The target, a muconolactone isomerase domain-containing protein from Sphingomonadales: MLYLVKLYADQQALGGGDKRIEIGAGDAAQARLWKAEGRLMGLWRRADCGGAVFVIDAESHEALASDLQALPLFPYLRNIKVTPLLAHPAFPECSKS

The starting binder, a nanobody of 124 residues, numbered sequentially: QVQLVESGGSLVQPGGSLRLSCAASGRTFDIDGIGWFRQAPGKEREFVAAIFLGDGSTNYADSAKGRFTLSRDNTKNTVYLQMNSLKPDDTAVYYCAALFGFFTDVRSPDSGYWGQGTQVTVSS

The predicted pose of the binder on its target:
Amino acid sequence: MLYLVKLYADQQALGGGDKRIEIGAGDAAQARLWKAEGRLMGLWRRADCGGAVFVIDAESHEALASDLQALPLFPYLRNIKVTPLLAHPAFPECSKS
Amino acid sequence: QVQLVESGGSLVQPGGSLRLSCAASGRTFDIDGIGWFRQAPGKEREFVAAIFLGDGSTNYADSAKGRFTLSRDNTKNTVYLQMNSLKPDDTAVYYCAALFGFFTDVRSPDSGYWGQGTQVTVSS
Repeated sequence: MLYLVKLYADQQALGGGDKRIEIGAGDAAQARLWKAEGRLMGLWRRADCGGAVFVIDAESHEALASDLQALPLFPYLRNIKVTPLLAHPAFPECSKS
Repeated sequence: QVQLVESGGSLVQPGGSLRLSCAASGRTFDIDGIGWFRQAPGKEREFVAAIFLGDGSTNYADSAKGRFTLSRDNTKNTVYLQMNSLKPDDTAVYYCAALFGFFTDVRSPDSGYWGQGTQVTVSS
């Protein structure tokens, strides 16, 4: 099941020091695992410099919640919007599930 | 492909002031902020201050609070670190660094993440 995930992080709370560097590396490693599992369909930066947007395949709402909580960034997230996605019937090739 | 160039490091007396510059070029759209770090001889690199380009907010290490001030010139893609009331233990090589968006591993040696550094020496 595909989910569109939009998130913002608290840049002030995260800061610019070694904690930010470690969190970024841990988040990148987690996204690489999702990609290797074939579950990460796309990952983008937000142009307002505050967060990320991605499309992920998860088995359930509970599995998605576990995926998000596995991110080192998770304690610093302020706005998380999740939109479950369905394939468009006229363009099934554009919507892999 | 972000390039960062530090400048403005010099020898100053204790209690003096100095302004460092960090000029960013190349793919500057790829960064969320600019941070200042420093490394004294025989010590680990430490965080000094950061400015976040989205909202202009700043974050300072305790050692910098009240003495150092960040500012930026958006027209020049340049961040300034104004350092006042300098002490001998502020002596270090000062680096500016790109603060990339989330999901970025900047520990890679090939990232181009760090500038080459500028020497600040505080001695009488």

The site combined a helical face of the target, including Asp18, Arg20 and Ile21, with strands and loops bearing Ala9, Leu43, Arg45, Ala52, Leu71 and Leu73. All structures and binding effects here were computed, not measured. Each variant was compared with the parent, the best design up to that point.

We began with L99K/V106I in CDR3, where Leu99 lay against the target's Gly16 and Arg20, and Val106 against its Ile21. The pair was predicted to improve binding and became the parent. Ile106 stayed on Ile21, Lys99 found no lasting partner, and the binder shifted, its Asp30 replacing its Asp32 opposite the target's Arg45. Either the larger hydrophobic side chain or the repositioning may have helped.

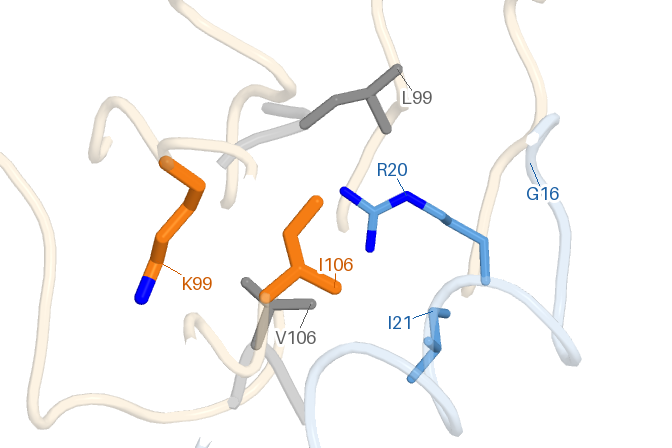
V106I and L99K near the target's Gly16, Arg20 and Ile21, with old side chains gray, new ones orange and target residues blue. Only one of the repeated predictions is pictured each time, with dashes for its possible hydrogen bonds; a bond that most other predictions lack is treated as absent in the text.

D30S/S57Y changed that CDR1 aspartate, salt-bridged to Arg45, and a CDR2 serine hydrogen-bonded to the backbone of the target's Gly17. Predicted binding improved greatly, and both swaps were kept. Ser30 only grazed the target, but Tyr57 covered Gly17 and Asp18 and hydrogen-bonded to the latter. A ring suits the exposed surface at a glycine, which may explain the gain, although neither swap was tested alone.

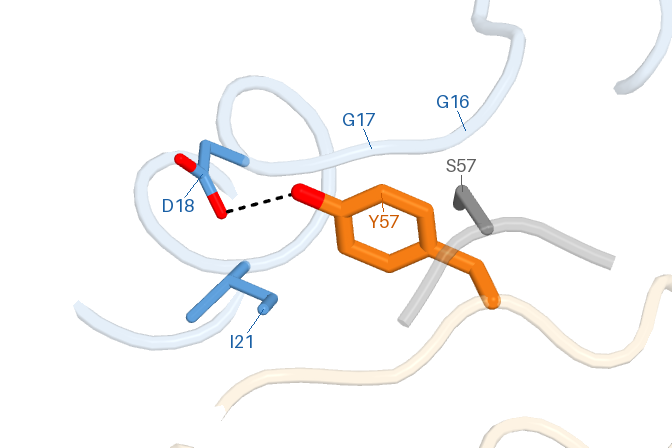
S57Y beside the target's Gly16, Gly17, Asp18 and Ile21.

Y57N/F103Y altered the new tyrosine along with CDR3's Phe103, which sat among the target's Asp27, Ala31, Leu43, Ala52 and Leu71. This was predicted to be severely damaging. No reliable pose emerged, so we could only suspect the lost ring at 57 or the hydroxyl added to a largely nonpolar pocket.

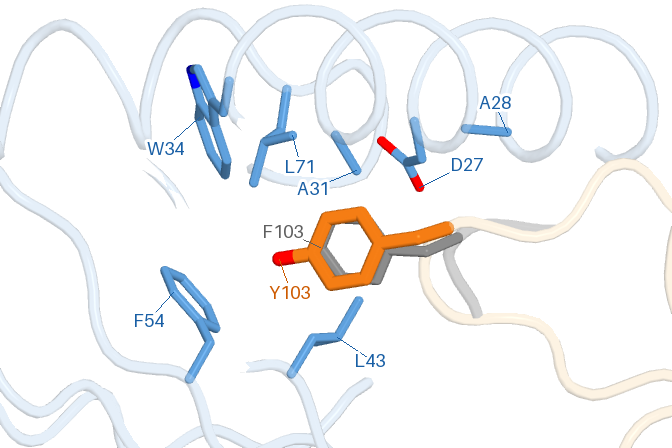
F103Y with the target's Asp27, Ala31, Leu43, Phe54 and Leu71.

G33A/Y113I involved two binder residues with no persistent target contact. It was predicted to be advantageous and became the parent. Neither new residue engaged the target, and the binder's Asp110 even lost a salt bridge to the target's Arg32. The contacts did not explain the gain, though alanine might have stiffened CDR1.

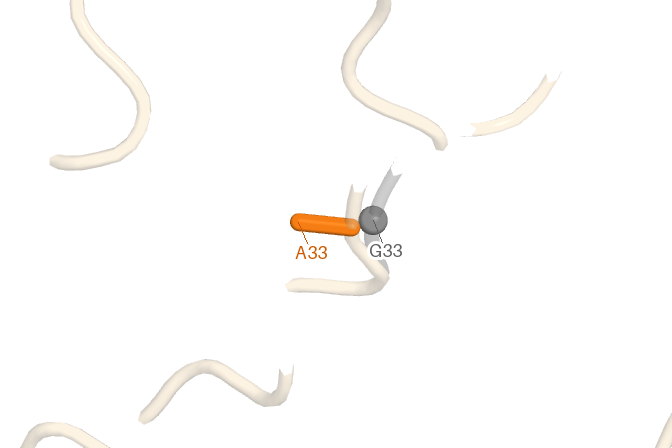
G33A, with no target residue near enough to draw.

In S30T/F102N, Ser30 had brushed the target's Arg45 and Cys49, while Phe102 in CDR3 had rested on its Ala9, Gly50, Gly51 and Leu73. The swaps were predicted to impair binding. Thr30 remained peripheral, and Asn102 held only Leu73. A small polar amide was probably a poor cover for this nonpolar patch.

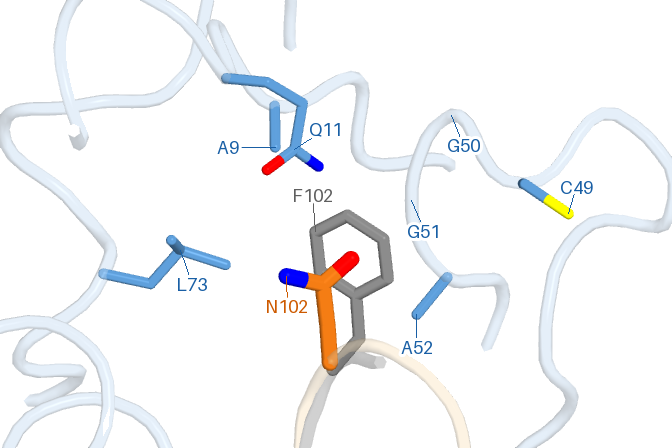
F102N near the target's Ala9, Gly50, Gly51 and Leu73.

F100S/D105F replaced the CDR3 residues lying against the target's Arg45 and Ala25, respectively. The predicted damage was large. Without a trustworthy pose, we could not separate the loss of one ring from possible crowding by another.

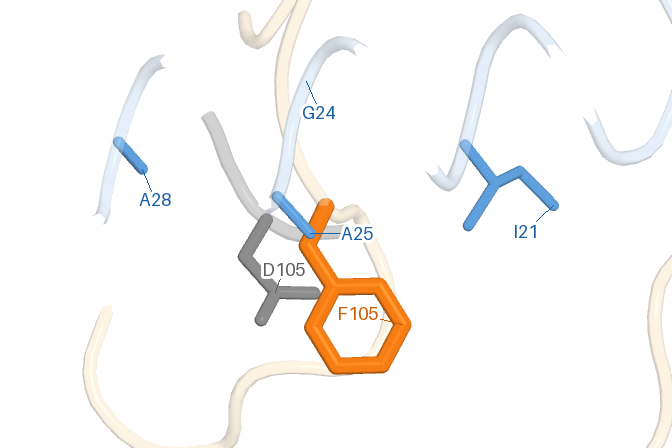
D105F, superimposed on the parent's pose, near the target's Ile21, Gly24, Ala25 and Ala28.

Y57H/F102I returned to the tyrosine on the target's Gly17 and Asp18 and the phenylalanine on its Ala9 patch. Binding was predicted to suffer. His57 kept the hydrogen bond but no longer packed against Asp18, while Ile102 reached Ala52 and left Gly50. The binder's Asp55 also lost its salt bridge to the target's Arg20. Smaller side chains may have covered both surfaces less well.

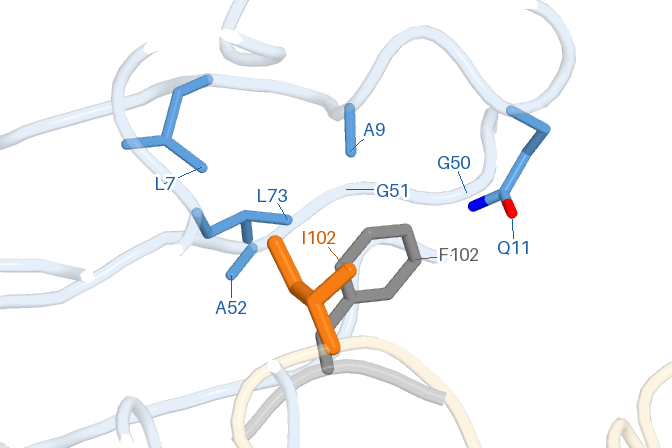
F102I among the target's Ala9, Gly50, Gly51, Ala52 and Leu73.

Next came N59K/S108D. Asn59 in CDR2 hydrogen-bonded to the target's Asp18 and touched Ile21, and Ser108 in CDR3 skimmed its Arg32. The pair was predicted to be tolerated, with no real gain, so the parent stayed. Lys59 formed a salt bridge with Asp18, and Asp108 with Arg32. Exposed charge pairs often barely repay the cost of displacing water, which may have applied here.

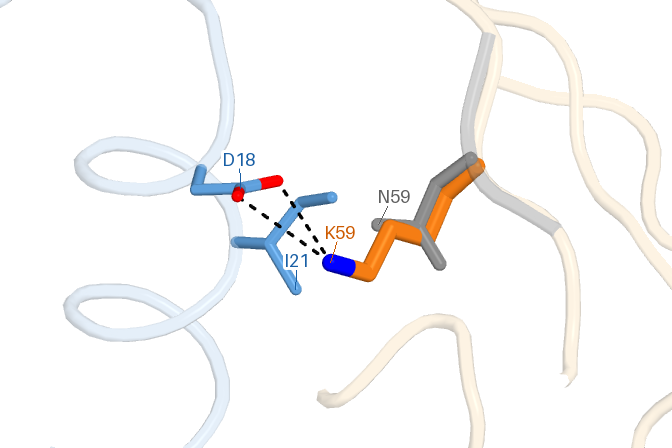
N59K beside the target's Asp18 and Ile21.

D55Q/F102L took away CDR2's charged partner for the target's Arg20 and the ring over its Ala9 and Gly50. It was predicted to impair binding badly. Gln55 merely brushed the target's Gly15, Leu102 missed Gly50, and the binder moved, drawing its Phe103 off the target's Ala31. As with isoleucine, hydrophobicity alone seemed insufficient at 102, though the lost charge could have mattered as much.

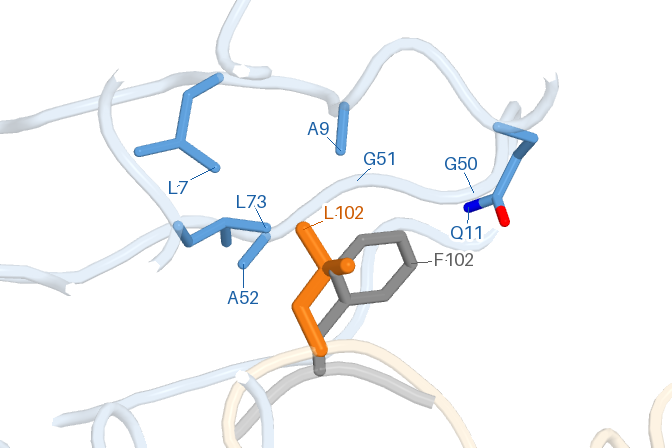
F102L near the target's Ala9, Gly50, Gly51 and Leu73.

D55Y/G101S changed the same aspartate opposite Arg20, plus a CDR3 glycine just touching the target's Arg45. This was predicted to be damaging. Tyr55 settled on the target's Gly15 and Gly16, Ser101 made only glancing contacts, and the binder's Asp32 took over Arg20. These gains apparently did not offset losing the aspartate, the glycine's flexibility, or both.

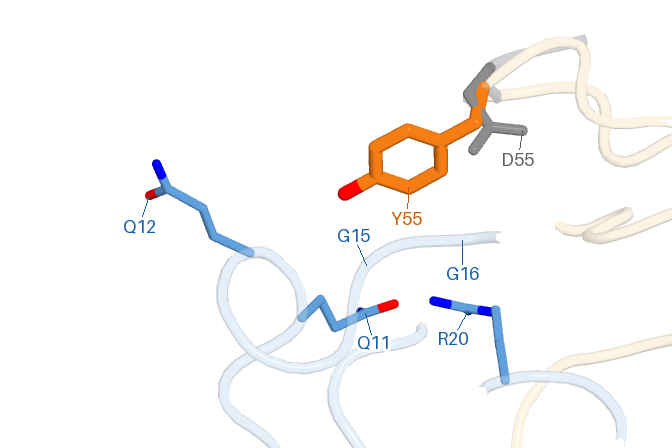
D55Y near the target's Gly15, Gly16 and Arg20.

R27T/S108E paired a CDR1 arginine lacking any steady contact with the serine at the edge of the target's Arg32. Predicted binding was essentially unchanged, and we kept the parent. Thr27 stayed free and Glu108 bridged to Arg32, again without evident benefit. The target's Arg20 traded the binder's Asp55 for its Asp32, suggesting that this pairing had some latitude.

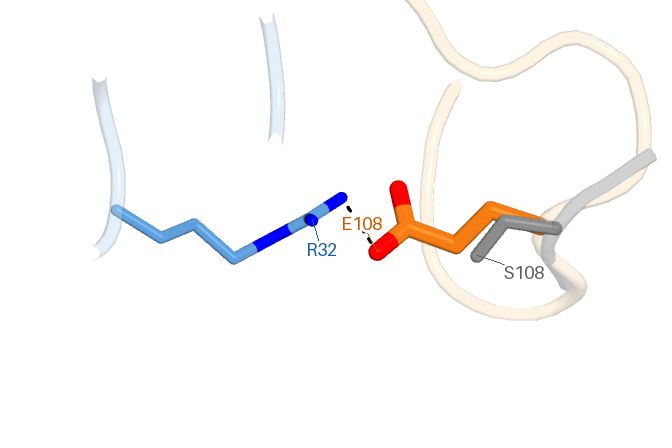
S108E beside the target's Arg32.

In D55Q/F100L, the original residues had engaged the target's Arg20 and Arg45, respectively. Binding was predicted to be sharply impaired. Leu100 still lay on Arg45, but Gln55 hardly reached the target, and the binder's Tyr57 stopped packing on Asp18. Both variants carrying Gln55 had fared badly, pointing toward the missing charge, although leucine also lacks a ring to stack on arginine.

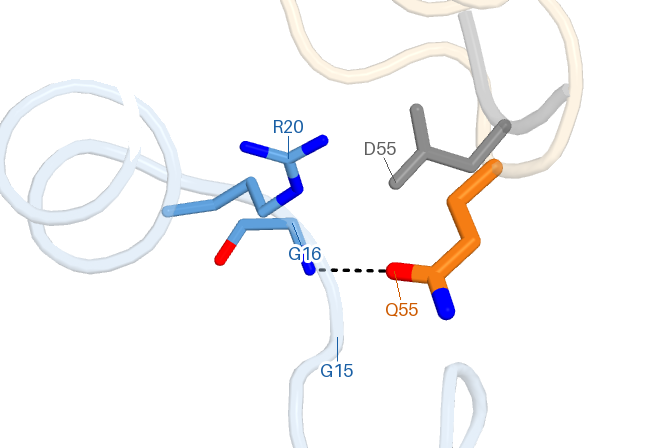
D55Q near the target's Gly15, Gly16 and Arg20.

F29I/F103Y changed a CDR1 ring on the target's Cys49 and the ring in its Leu43 pocket, which in this parent also touched Leu7. The pair was predicted to be highly damaging. Ile29 lost its hold, and Tyr103 gave up Leu7 and Ala31. Burying a hydroxyl was plausibly costly, consistent with the earlier Tyr103 variant.

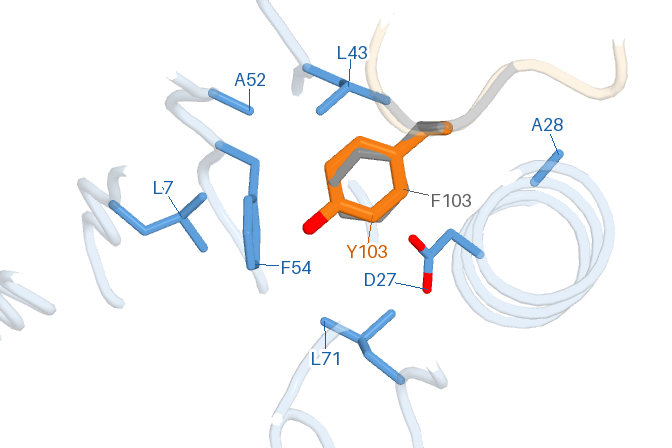
F103Y among the target's Leu7, Asp27, Leu43, Ala52 and Leu71.

Y57H/F103W revisited the residues on the target's Asp18 and in that pocket. The prediction was a large impairment. His57 behaved as before, while Trp103 reached the target's Phe54 and Leu73 but left Ala31, and the neighbouring Phe102 slipped off Gly50. The bulkier ring may have distorted the fit despite touching more of the target.

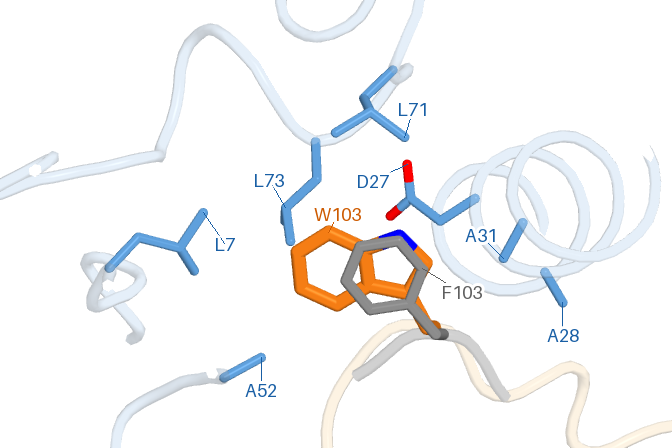
F103W among the target's Leu7, Ala31, Ala52, Leu71 and Leu73.

F102Y/R107F altered the CDR3 residues on the target's Ala9 patch and Ile21. Here the swaps were predicted to impair binding severely. Tyr102 only grazed the target's Leu43 and Ala52, Phe107 found no stable contact, and the binder shifted, breaking the hydrogen bond from its Asn59 to Asp18. The patch may have had no room for a hydroxyl, though Phe107 could also have been responsible.

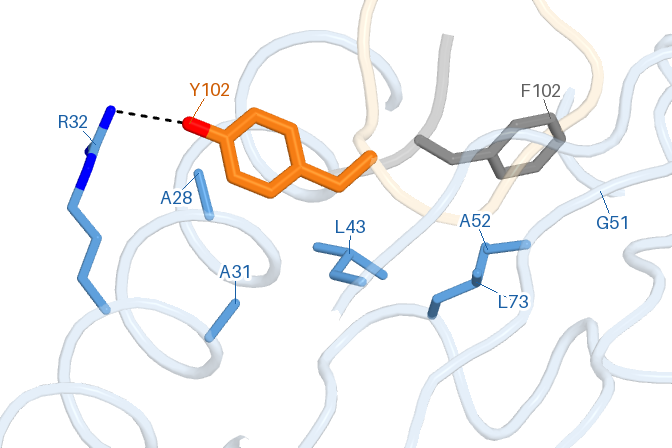
F102Y near the target's Leu43, Gly51, Ala52 and Leu73.

For F52H/S108T, CDR2's Phe52 had leaned on the target's Arg20 and Ile21, and Ser108 had skimmed Arg32. This was predicted to be damaging. His52 retained only Arg20, Thr108 had no steady partner, and the binder's Asp55 lost its salt bridge. Since 108 had accepted other swaps, weaker hydrophobic cover of Ile21 seemed the likelier cause.

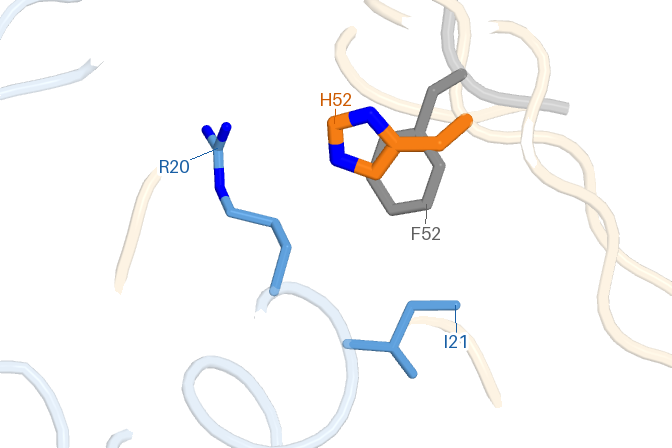
F52H beside the target's Arg20 and Ile21.

R27W/F100D changed the unengaged CDR1 arginine and the ring on the target's Arg45. Binding was predicted to be impaired. Trp27 stayed unengaged, and Asp100 touched Arg45 without forming a salt bridge, while the binder's Thr28 and Ser30 gained hydrogen bonds to it. An aromatic face may have suited this arginine better than an opposite charge.

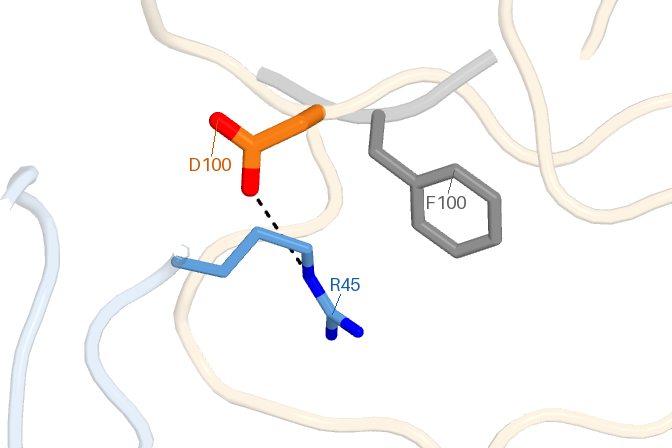
F100D beside the target's Arg45.

The best design overall was therefore the parent carrying D30S/G33A/S57Y/L99K/V106I/Y113I. It had a confidently modelled interface and was predicted to bind far better than the start.

Its sequence: QVQLVESGGSLVQPGGSLRLSCAASGRTFSIDAIGWFRQAPGKEREFVAAIFLGDGYTNYADSAKGRFTLSRDNTKNTVYLQMNSLKPDDTAVYYCAAKFGFFTDIRSPDSGIWGQGTQVTVSS

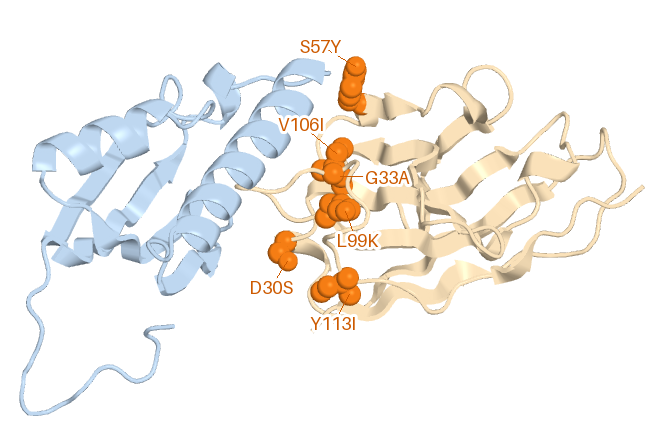
The final complex, with the target pale blue, the binder pale orange and side chains changed from the start as orange spheres.

With the caution that swaps always came in pairs, the predictions favor phenylalanine at binder positions 102 and 103, one over the target's Ala9, Gly50, Gly51 and Leu73, the other in the pocket of Leu7, Ala31, Leu43, Ala52 and Leu71. In CDR2 they favor Tyr57 on the target's Gly17 and Asp18, Asp55 opposite Arg20, and Phe52 across Arg20 and Ile21. The binder's Ile106 adds hydrophobic cover on Ile21, while its Phe100 and Phe29 supply rings for the target's Arg45 and Cys49. The predictions argue against polar or aliphatic replacements at 102, a hydroxyl or extra bulk at 103, smaller residues at 57, and neutralizing 55. Extra salt bridges from 59 or 108 brought no predicted gain.